# Designing a minibinder against a helix-turn-helix regulator

The target was a helix-turn-helix transcriptional regulator from the Terrabacteria group, possibly a single domain of it. Proteins of this family typically bind DNA to control transcription.

Target sequence: MRTLVHPERDQLQLTTILAALSDPIRLRLIRELALAGEMPCGEFASPVAKSTMSHHVRTLREAGVLRVRLQGTQRRLSLRSEDLDARFPGLLSAVLQADASVEDSARSIEPEPREGEEGGMA

The site combined a nonpolar strip with charged surroundings. Target residues Leu35, Ala36, Leu92 and Leu96 offered greasy surface. Around them lay the acidic residues Glu32 and Glu43, the basic residues Arg28 and Arg31, and the small or polar residues Ser81, Ser93, Gln97, Ala100 and Ser101.

The binder was a 76-residue minibinder.

Starting design: GEEEEEFLRFLDEQIAAAEEDHALAAAGRREEAAERRRERRRNYNLLLSYALANPGRKRTEEQRRKILLFARLFDQ

This is the structural model for those sequences.
């Protein structure tokens, strides 16, 4: 049986982790894992190509943010919360809570039904 | 048990509310939809805070599916 190589806890680097978290798709991935726990990689709904999603997963795995576990033919993803909390107390929680707090104020008010103009919103 | 049933009911309520909010917005009732979305956001943030405070809490397949459905409807 083969396992994917993951950095050990003492090999985690803050800047590498921050870089890995600096992407809206990767933030959504880890937020879903935080909410739902371990899940098959194929359960992530994504607007991007499969190869792009594989790259995002690899980036997070190599940074030490998530773990990929092989189970039969499935790749199952989970957060390395214990390792992240041990090395960088509070980091994961702060990032995800800040993202959730500002999401509504930072997004457009509503999906925009009109083309070419920001109309209809007061 | 009882706690699981309450959690699944909570998720069902949030999913139904999100679908209703989208229908209200589509019908042109944007102010009403926006007010309801703020309540859903509070509940979503509470769920996230609980999950982050309890890493490693196991979820049943049904809970996971409903959690993801709610999260994705909220993001729409």
């Amino acid at each position: 049986m083969r396992t994917l190589v993951h950095p050990e806890r003492d090999q985690l680097q803050l800047t590498t982790i921050l870089a890995a978290l600096s992407d809206p798709i990767r933030l959504r991935l880890i937020r879903e894992l935080a909410l739902a726990g371990e899940m098959p990689c194929g359960e992530f709904a994504s607007p991007v190509a499969k190869s792009t999603m594989s790259h995002h997963v690899r980036t997070l795995r190599e940074a030490g943010v998530l773990r990929v576990r092989l189970q039969g033919t499935q790749r199952r993803l989970s957060l390395r919360s214990e390792d992240l909390d041990a090395r960088f107390p509070g980091l994961l929680s702060a990032v995800l809570q800040a993202d959730a707090s500002v999401e509504d104020s930072a997004r457009s008010i509503e999906p925009e039904p009109r083309e070419g103009e920001e109309g209809g919103m007061a | 048990g009882e706690e699981e049933e309450e959690f699944l009911r909570f998720l069902d309520e949030q999913i139904a509310a999100a679908e209703e909010d989208h229908a209200l917005a589509a019908a042109g009732r944007r102010e009403e939809a926006a007010e309801r979305r703020r309540e859903r956001r509070r509940n979503y943030n509470l769920l996230l805070s609980y999950a982050l405070a309890n890493p490693g809490r196991k979820r049943t397949e049904e809970q996971r599916r409903k959690i993801l459905l709610f999260a994705r409807l909220f993001d729409q």

Its second and third helices and the loop between them faced the target. On helix 2, Tyr44, Leu47, Leu48, Ala51 and Leu52 lined the nonpolar strip, while Arg37 and Arg41 paired with the target's Asp104. On helix 3, Arg64 and Arg72 formed salt bridges with Glu43 and Glu32, and Asp75 formed one with Arg31. Helix 1 lay away from the target.

Every structure and every verdict on binding here came from computation, not from an experiment. Each variant was compared with the current lead, which at first was the starting design.

## p.Leu47His/p.Leu48Met/p.Arg64Thr/p.Ala71Gly

Next to the current lead, the p.Leu47His/p.Leu48Met/p.Arg64Thr/p.Ala71Gly variant was predicted to bind the target far worse. Leu47 and Leu48 had covered target Leu35, with Leu48 also reaching Leu96, and Arg64 had bridged to Glu43. The model could not place the variant reliably. Polar histidine was probably a poor substitute for leucine against Leu35, though four mutations came together.

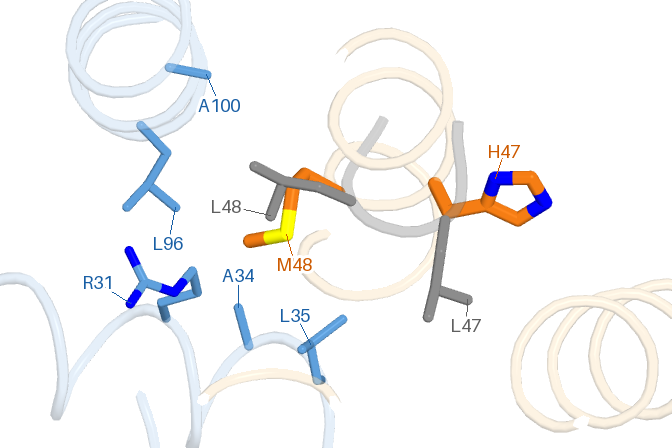
Close-up of p.Leu48Met and p.Leu47His, with old side chains in gray, new ones in orange, and target residues Arg31, Ala34, Leu35, Leu96 and Ala100 in blue. In every panel, a dashed line is a polar contact in that particular model; some don't hold up in repeat predictions, and the text doesn't count them.

## p.Arg37Gln/p.Ser49Tyr/p.Ala51Val/p.Leu52Phe

With p.Arg37Gln/p.Ser49Tyr/p.Ala51Val/p.Leu52Phe introduced, the computed verdict for binding was a large impairment. All four sat on helix 2. Ala51 had rested on target Leu35, Leu52 on Ser93 and Leu96, and Arg37 had paired with Asp104. No trustworthy placement emerged for the variant. Three of the new side chains were bulkier, so crowding is a plausible cause.

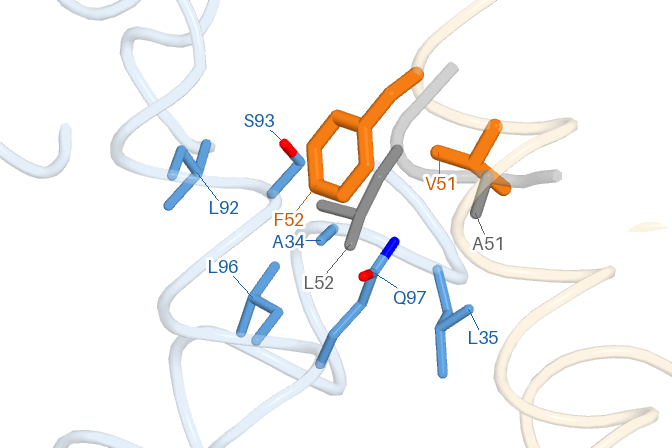
Close-up of p.Leu52Phe and p.Ala51Val, with target residues Ala34, Leu35, Leu92, Ser93, Leu96 and Gln97.

## p.Ala17Gly/p.His22Asn

According to the structural model, p.Ala17Gly/p.His22Asn increased binding to the target. Both mutations were on helix 1, and neither the old nor the new side chains had a lasting contact with the target. Elsewhere, Arg37 lost its salt bridge with Asp104 and Arg59 its packing on Ala36. The contacts therefore do not explain the predicted gain. This variant became the current lead.

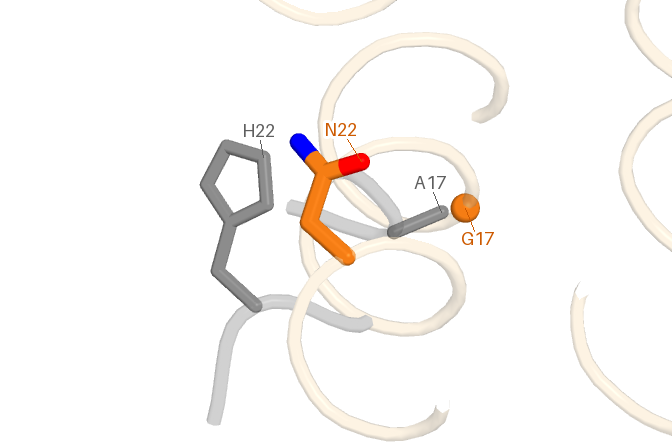
Close-up of p.Ala17Gly and p.His22Asn, with no target residue close enough to be drawn.

## p.Asn45Leu/p.Arg57Lys

Next to the current lead, the p.Asn45Leu/p.Arg57Lys variant was predicted to bind the target far worse. Asn45, on helix 2, had only grazed target Ala100, and Arg57, in the loop, had no stable contact. The model gave no dependable position for the variant, and the modest earlier contacts do not account for so large a drop.

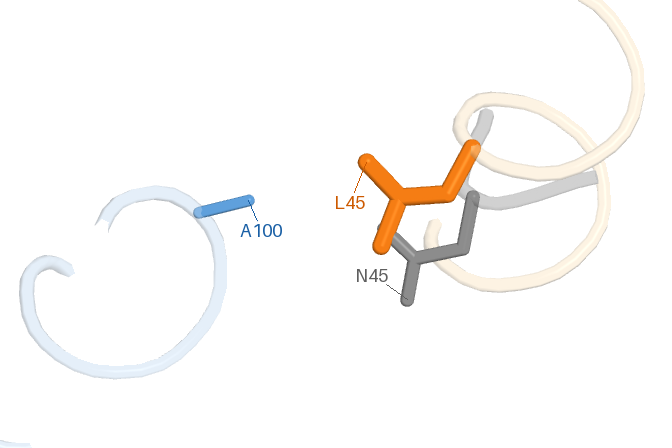
Close-up of p.Asn45Leu, with the variant laid onto the earlier design's pose and target residue Ala100 drawn.

## p.Arg41Gln/p.Asn45Asp/p.Ser49Ala/p.Ala71Val

With p.Arg41Gln/p.Asn45Asp/p.Ser49Ala/p.Ala71Val introduced, the computed verdict for binding was about no change. Gln41 lost arginine's salt bridge with target Asp104 and its hydrogen bond to the backbone of Ala100, and Ala49 lost serine's hydrogen bond to Gln97. Asp45 still only grazed Ala100. Val71, on helix 3, now packed on Leu35, and the binder shifted slightly in its seat. New nonpolar contacts may have offset the lost polar ones. The current lead stayed in place.

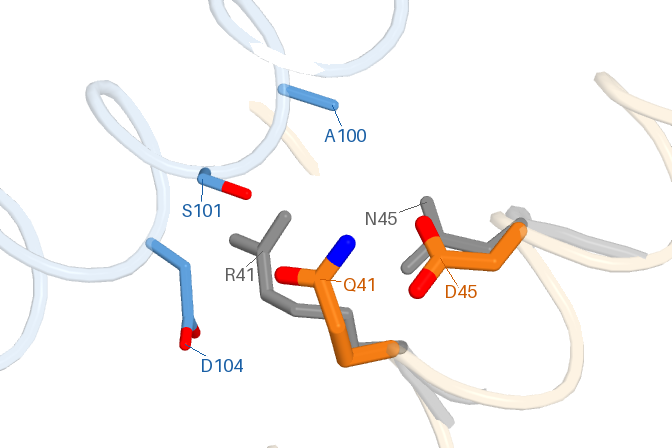
Close-up of p.Arg41Gln and p.Asn45Asp, with target residues Ala100, Ser101 and Asp104.

## p.Glu6Ala/p.Asn45Leu

According to the structural model, p.Glu6Ala/p.Asn45Leu strongly decreased binding to the target. Glu6, on helix 1, had not contacted the target, and Asn45 had merely brushed Ala100. Again the variant lacked a reliable placement. Leu45 was now common to two poorly ranked variants, but neither tested it alone, and the contacts offer no clear reason.

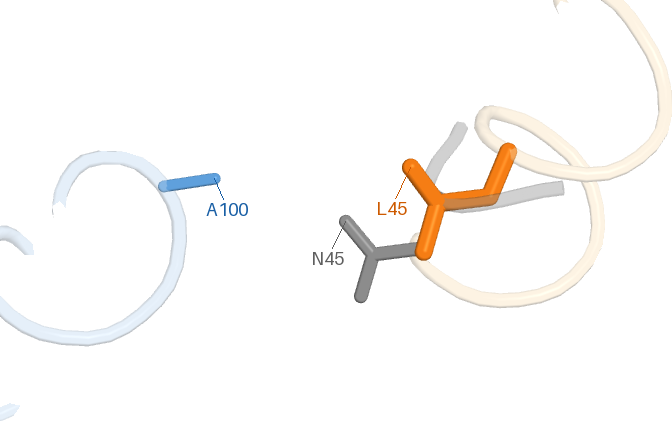
Close-up of p.Asn45Leu, with the variant laid onto the earlier design's pose and target residue Ala100 drawn.

## p.Leu48Glu/p.Ala51Val/p.Pro55Ile/p.Arg59Lys

Next to the current lead, the p.Leu48Glu/p.Ala51Val/p.Pro55Ile/p.Arg59Lys variant was predicted to bind the target far worse. Leu48 had packed on target Leu35, Leu96 and Gln97, whereas Ala51, Pro55 and Arg59 made lighter contacts with the site. The model did not settle on a position. Glutamate probably brought an unwelcome charge to a nonpolar patch, though its effect was not isolated.

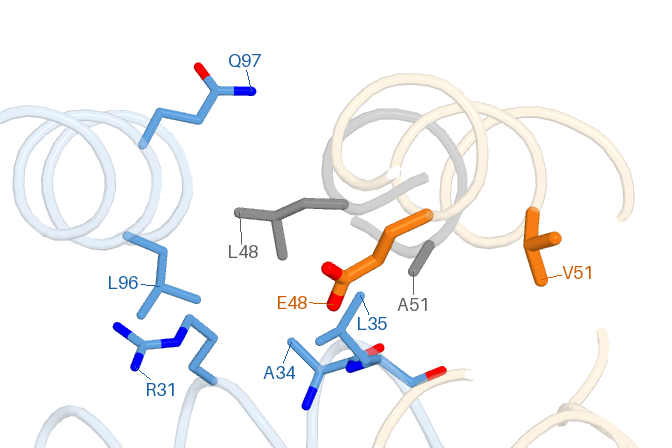
Close-up of p.Leu48Glu and p.Ala51Val, with the variant laid onto the earlier design's pose and target residues Arg31, Ala34, Leu35, Leu96 and Gln97.

## p.Tyr44Leu/p.Leu47His/p.Leu52Met/p.Arg64Leu

With p.Tyr44Leu/p.Leu47His/p.Leu52Met/p.Arg64Leu introduced, the computed verdict for binding was a large impairment. Tyr44 had hydrogen-bonded to target Arg31, Leu47 had covered Leu35, Leu52 had filled the space by Leu92, Ser93 and Leu96, and Arg64 had bridged to Glu43. The variant's position could not be trusted. Leu64 had no charge with which to pair with Glu43, which may have contributed.

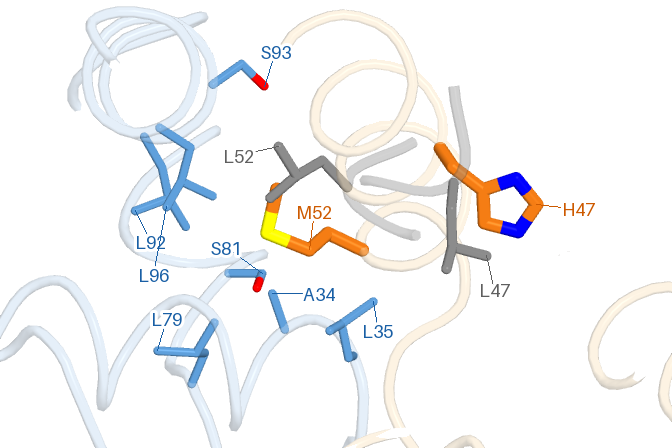
Close-up of p.Leu52Met and p.Leu47His, with target residues Ala34, Leu35, Leu79, Ser81, Leu92, Ser93 and Leu96.

## p.Leu52Val/p.Pro55Thr

According to the structural model, p.Leu52Val/p.Pro55Thr strongly decreased binding to the target. Here the binder was placed, but in a shifted position. Val52 kept its contact with target Ser93 and lost those with Leu92 and Leu96, while Thr55 packed more closely on Ser81 than proline had. Valine's shorter side chain probably left the nonpolar contact at position 52 underfilled.

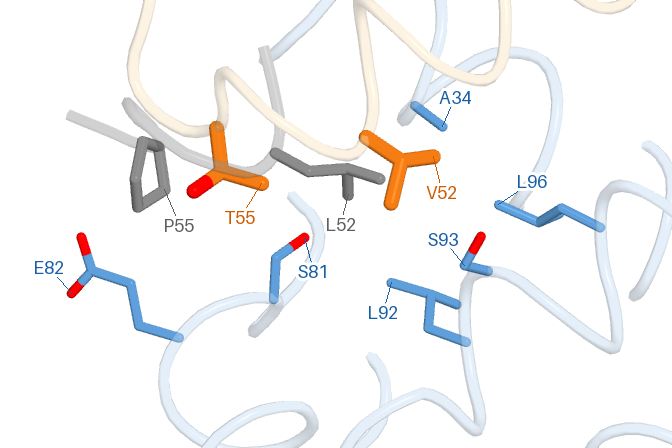
Close-up of p.Leu52Val and p.Pro55Thr, with target residues Ala34, Ser81, Glu82, Leu92, Ser93 and Leu96.

## p.Arg59Leu/p.Leu68Phe

Next to the current lead, the p.Arg59Leu/p.Leu68Phe variant was predicted to bind the target far worse. Leu59 touched Leu35 and Ala36 as lightly as arginine had. On helix 3, Phe68 kept Glu32 and Met39, gained Glu43 and Phe44, and lost Ala36. Leu47, Leu48 and Leu52 meanwhile each lost a leucine contact on the target. The larger phenylalanine may have disturbed that neighboring packing.

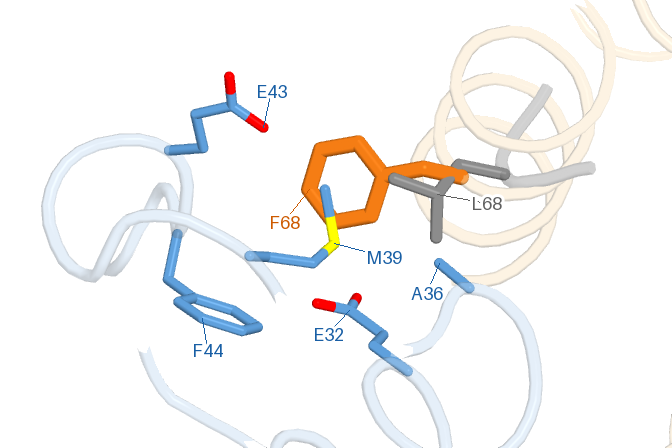
Close-up of p.Leu68Phe, with target residues Glu32, Ala36, Met39, Glu43 and Phe44.

## p.Arg41Tyr/p.Tyr44Arg/p.Leu52Gln/p.Gln76Glu

With p.Arg41Tyr/p.Tyr44Arg/p.Leu52Gln/p.Gln76Glu introduced, the computed verdict for binding was a large impairment. Arg41 had bridged to target Asp104, Tyr44 had bonded to Arg31, and Leu52 had packed on Leu92, Ser93 and Leu96; Gln76 had no steady contact. The variant had no credible placement. Arg44 would probably have been repelled by Arg31, but its share of the loss is unknown.

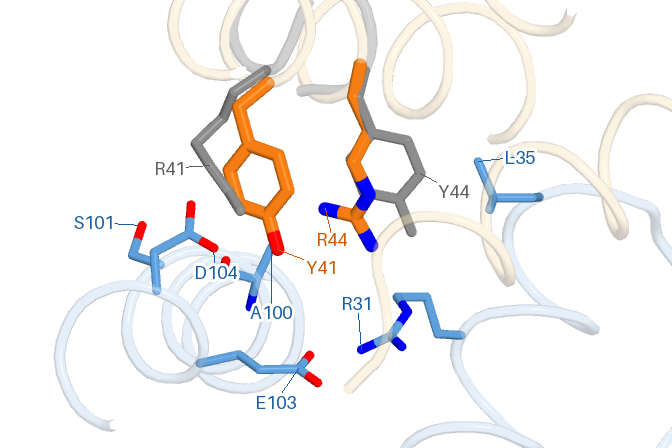
Close-up of p.Arg41Tyr and p.Tyr44Arg, with the variant laid onto the earlier design's pose and target residues Arg31, Leu35, Ala100, Ser101, Glu103 and Asp104.

## p.Asn45Tyr/p.Leu68Asn

According to the structural model, p.Asn45Tyr/p.Leu68Asn strongly decreased binding to the target. Asn45 had only skimmed Ala100, but Leu68 had packed on target Glu32, Ala36 and Met39. The model could not seat the variant convincingly. Polar asparagine was probably a weak replacement for leucine beside Ala36 and Met39, although Tyr45 may also have mattered.

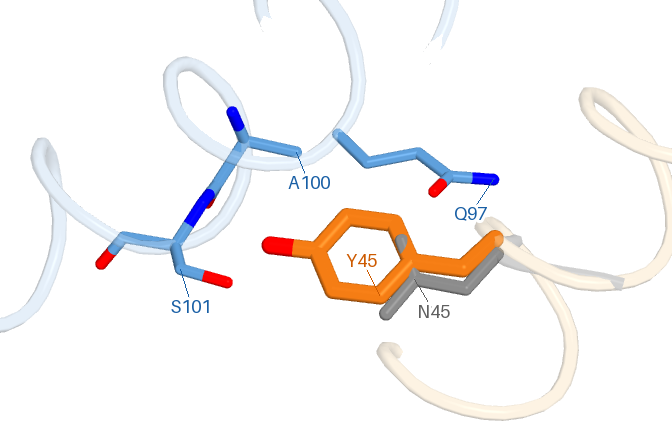
Close-up of p.Asn45Tyr, with the variant laid onto the earlier design's pose and target residues Gln97, Ala100 and Ser101.

## p.Arg59Lys/p.Phe74Met

Next to the current lead, the p.Arg59Lys/p.Phe74Met variant was predicted to bind the target better. Lys59, in the loop, formed a hydrogen bond to the backbone of target Leu35 and packed on Ala36, where arginine had made only light contact. Position 74, on helix 3, touched nothing steadily before or after. The firmer contacts of Lys59 may have helped, though the pair was not separated. This variant became the current lead.

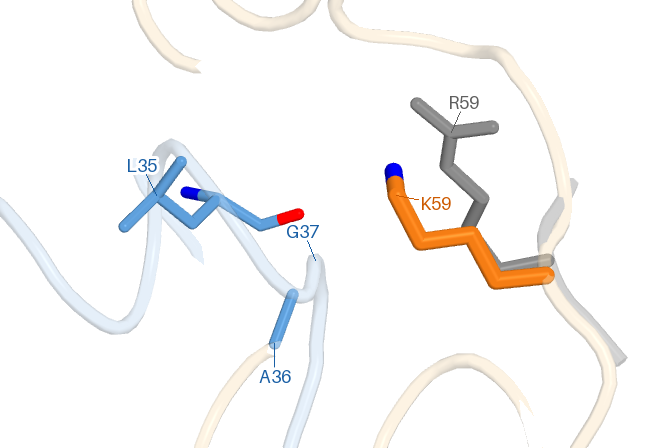
Close-up of p.Arg59Lys, with target residues Leu35, Ala36 and Gly37.

## p.Arg38Gln/p.Arg72Pro

With p.Arg38Gln/p.Arg72Pro introduced, the computed verdict for binding was a large impairment. Position 38 had no steady contact in either form. Arg72, on helix 3, had formed a salt bridge with target Glu32, a hydrogen bond to the backbone of Glu43 and packing on Ala45; Pro72 only grazed Glu32, and the binder shifted. Proline's lack of a positive charge probably contributed.

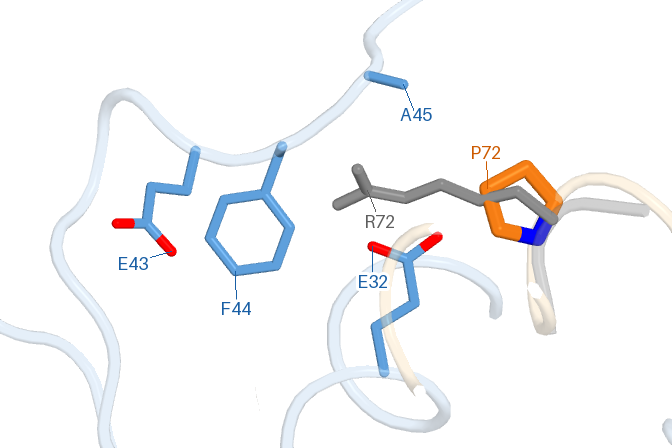
Close-up of p.Arg72Pro, with target residues Glu32, Glu43, Phe44 and Ala45.

## p.Glu6Ala/p.Asn45Leu/p.Leu46Asp/p.Lys58Pro

According to the structural model, p.Glu6Ala/p.Asn45Leu/p.Leu46Asp/p.Lys58Pro increased binding to the target. Leu45 now packed on target Ala100 and Ser101, and Leu48 gained Gln97. Ser49 lost its hydrogen bond to Gln97, and Lys59 its bond to the backbone of Leu35. Positions 6, 46 and 58 had no steady contact. Leucine's added nonpolar surface may have helped, but Leu45 had failed in two earlier combinations, and the contacts do not explain the difference. This variant became the current lead.

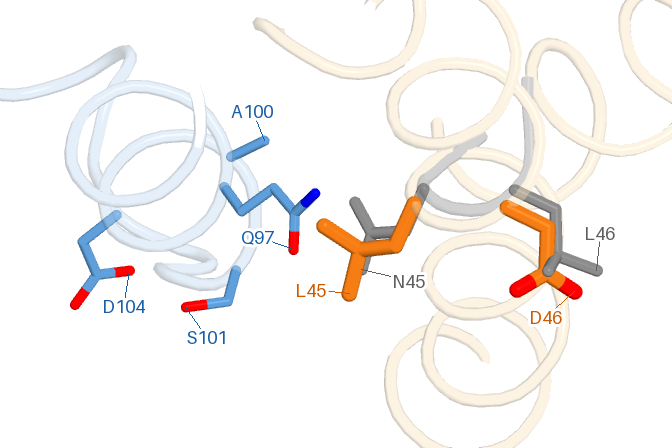
Close-up of p.Asn45Leu and p.Leu46Asp, with target residues Gln97, Ala100, Ser101 and Asp104.

## p.Lys59Arg/p.Met74Val

Next to the current lead, the p.Lys59Arg/p.Met74Val variant was predicted to bind the target worse. Arg59 gained a hydrogen bond to the backbone of target Leu35 but lost lysine's packing on Ala36. Position 74 still touched nothing steadily. Elsewhere, Asp75 lost its salt bridge with Arg28, and losing that charge pairing may have cost more than the new bond returned.

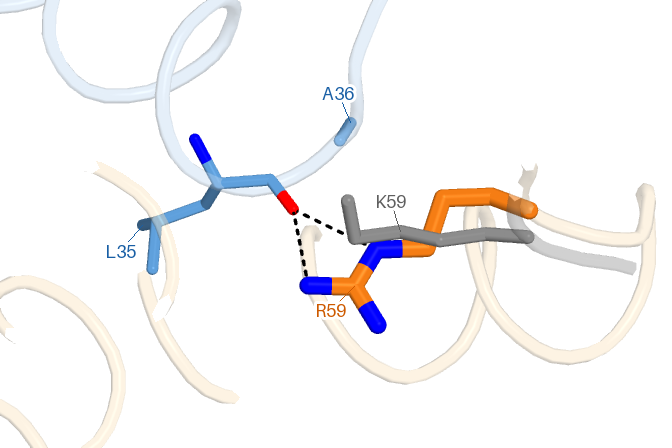
Close-up of p.Lys59Arg, with target residues Leu35 and Ala36.

## The final design

The best design overall was the p.Glu6Ala/p.Asn45Leu/p.Leu46Asp/p.Lys58Pro variant, which also carried p.Ala17Gly, p.His22Asn, p.Arg59Lys and p.Phe74Met. It was predicted to bind far better than the starting design, with a confidently modelled interface.

Final design: GEEEEAFLRFLDEQIAGAEEDNALAAAGRREEAAERRRERRRNYLDLLSYALANPGRPKTEEQRRKILLFARLMDQ

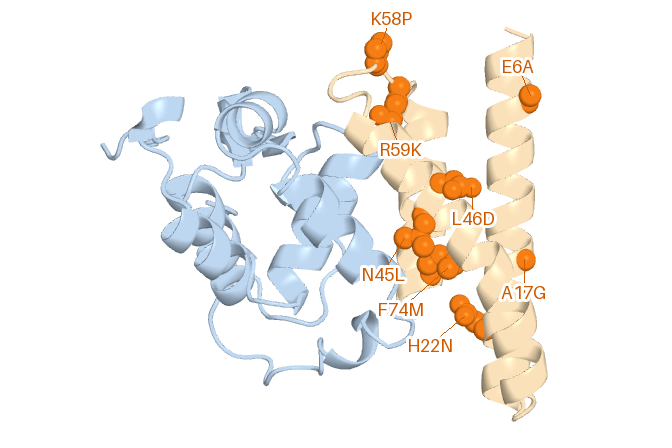
The whole final complex, with the target in pale blue, the binder in pale orange, and the side chains that differ from the start as orange spheres.

## What this target wants from a binder

The predictions favor a nonpolar ridge on helix 2. Leucines at 47, 48 and 52 and alanine at 51 met target Leu35, Leu92, Ser93 and Leu96. Every replacement tried at these positions belonged to a far worse variant, whether polar, charged, larger or smaller, although none was tested alone. Tyr44 added a hydrogen bond to Arg31, and neither leucine nor arginine fared well in its place, again in mixed company.

On helix 3, the predictions favor leucine at 68, against Ala36 and Met39, and charges that complement the target's: Arg64 for Glu43, Arg72 for Glu32, and Asp75 for Arg28 and Arg31. Proline at 72 is best avoided.

Some positions remain less certain. Lysine at 59 appeared in both later leads, and the return to arginine ranked worse, but position 74 changed each time. Leucine at 45 seemed to depend on its background. Arg41 may be replaceable by glutamine, since that variant ranked about level. Finally, mutations far from the target accompanied predicted gains that contacts could not explain, so the interface alone does not tell the whole story.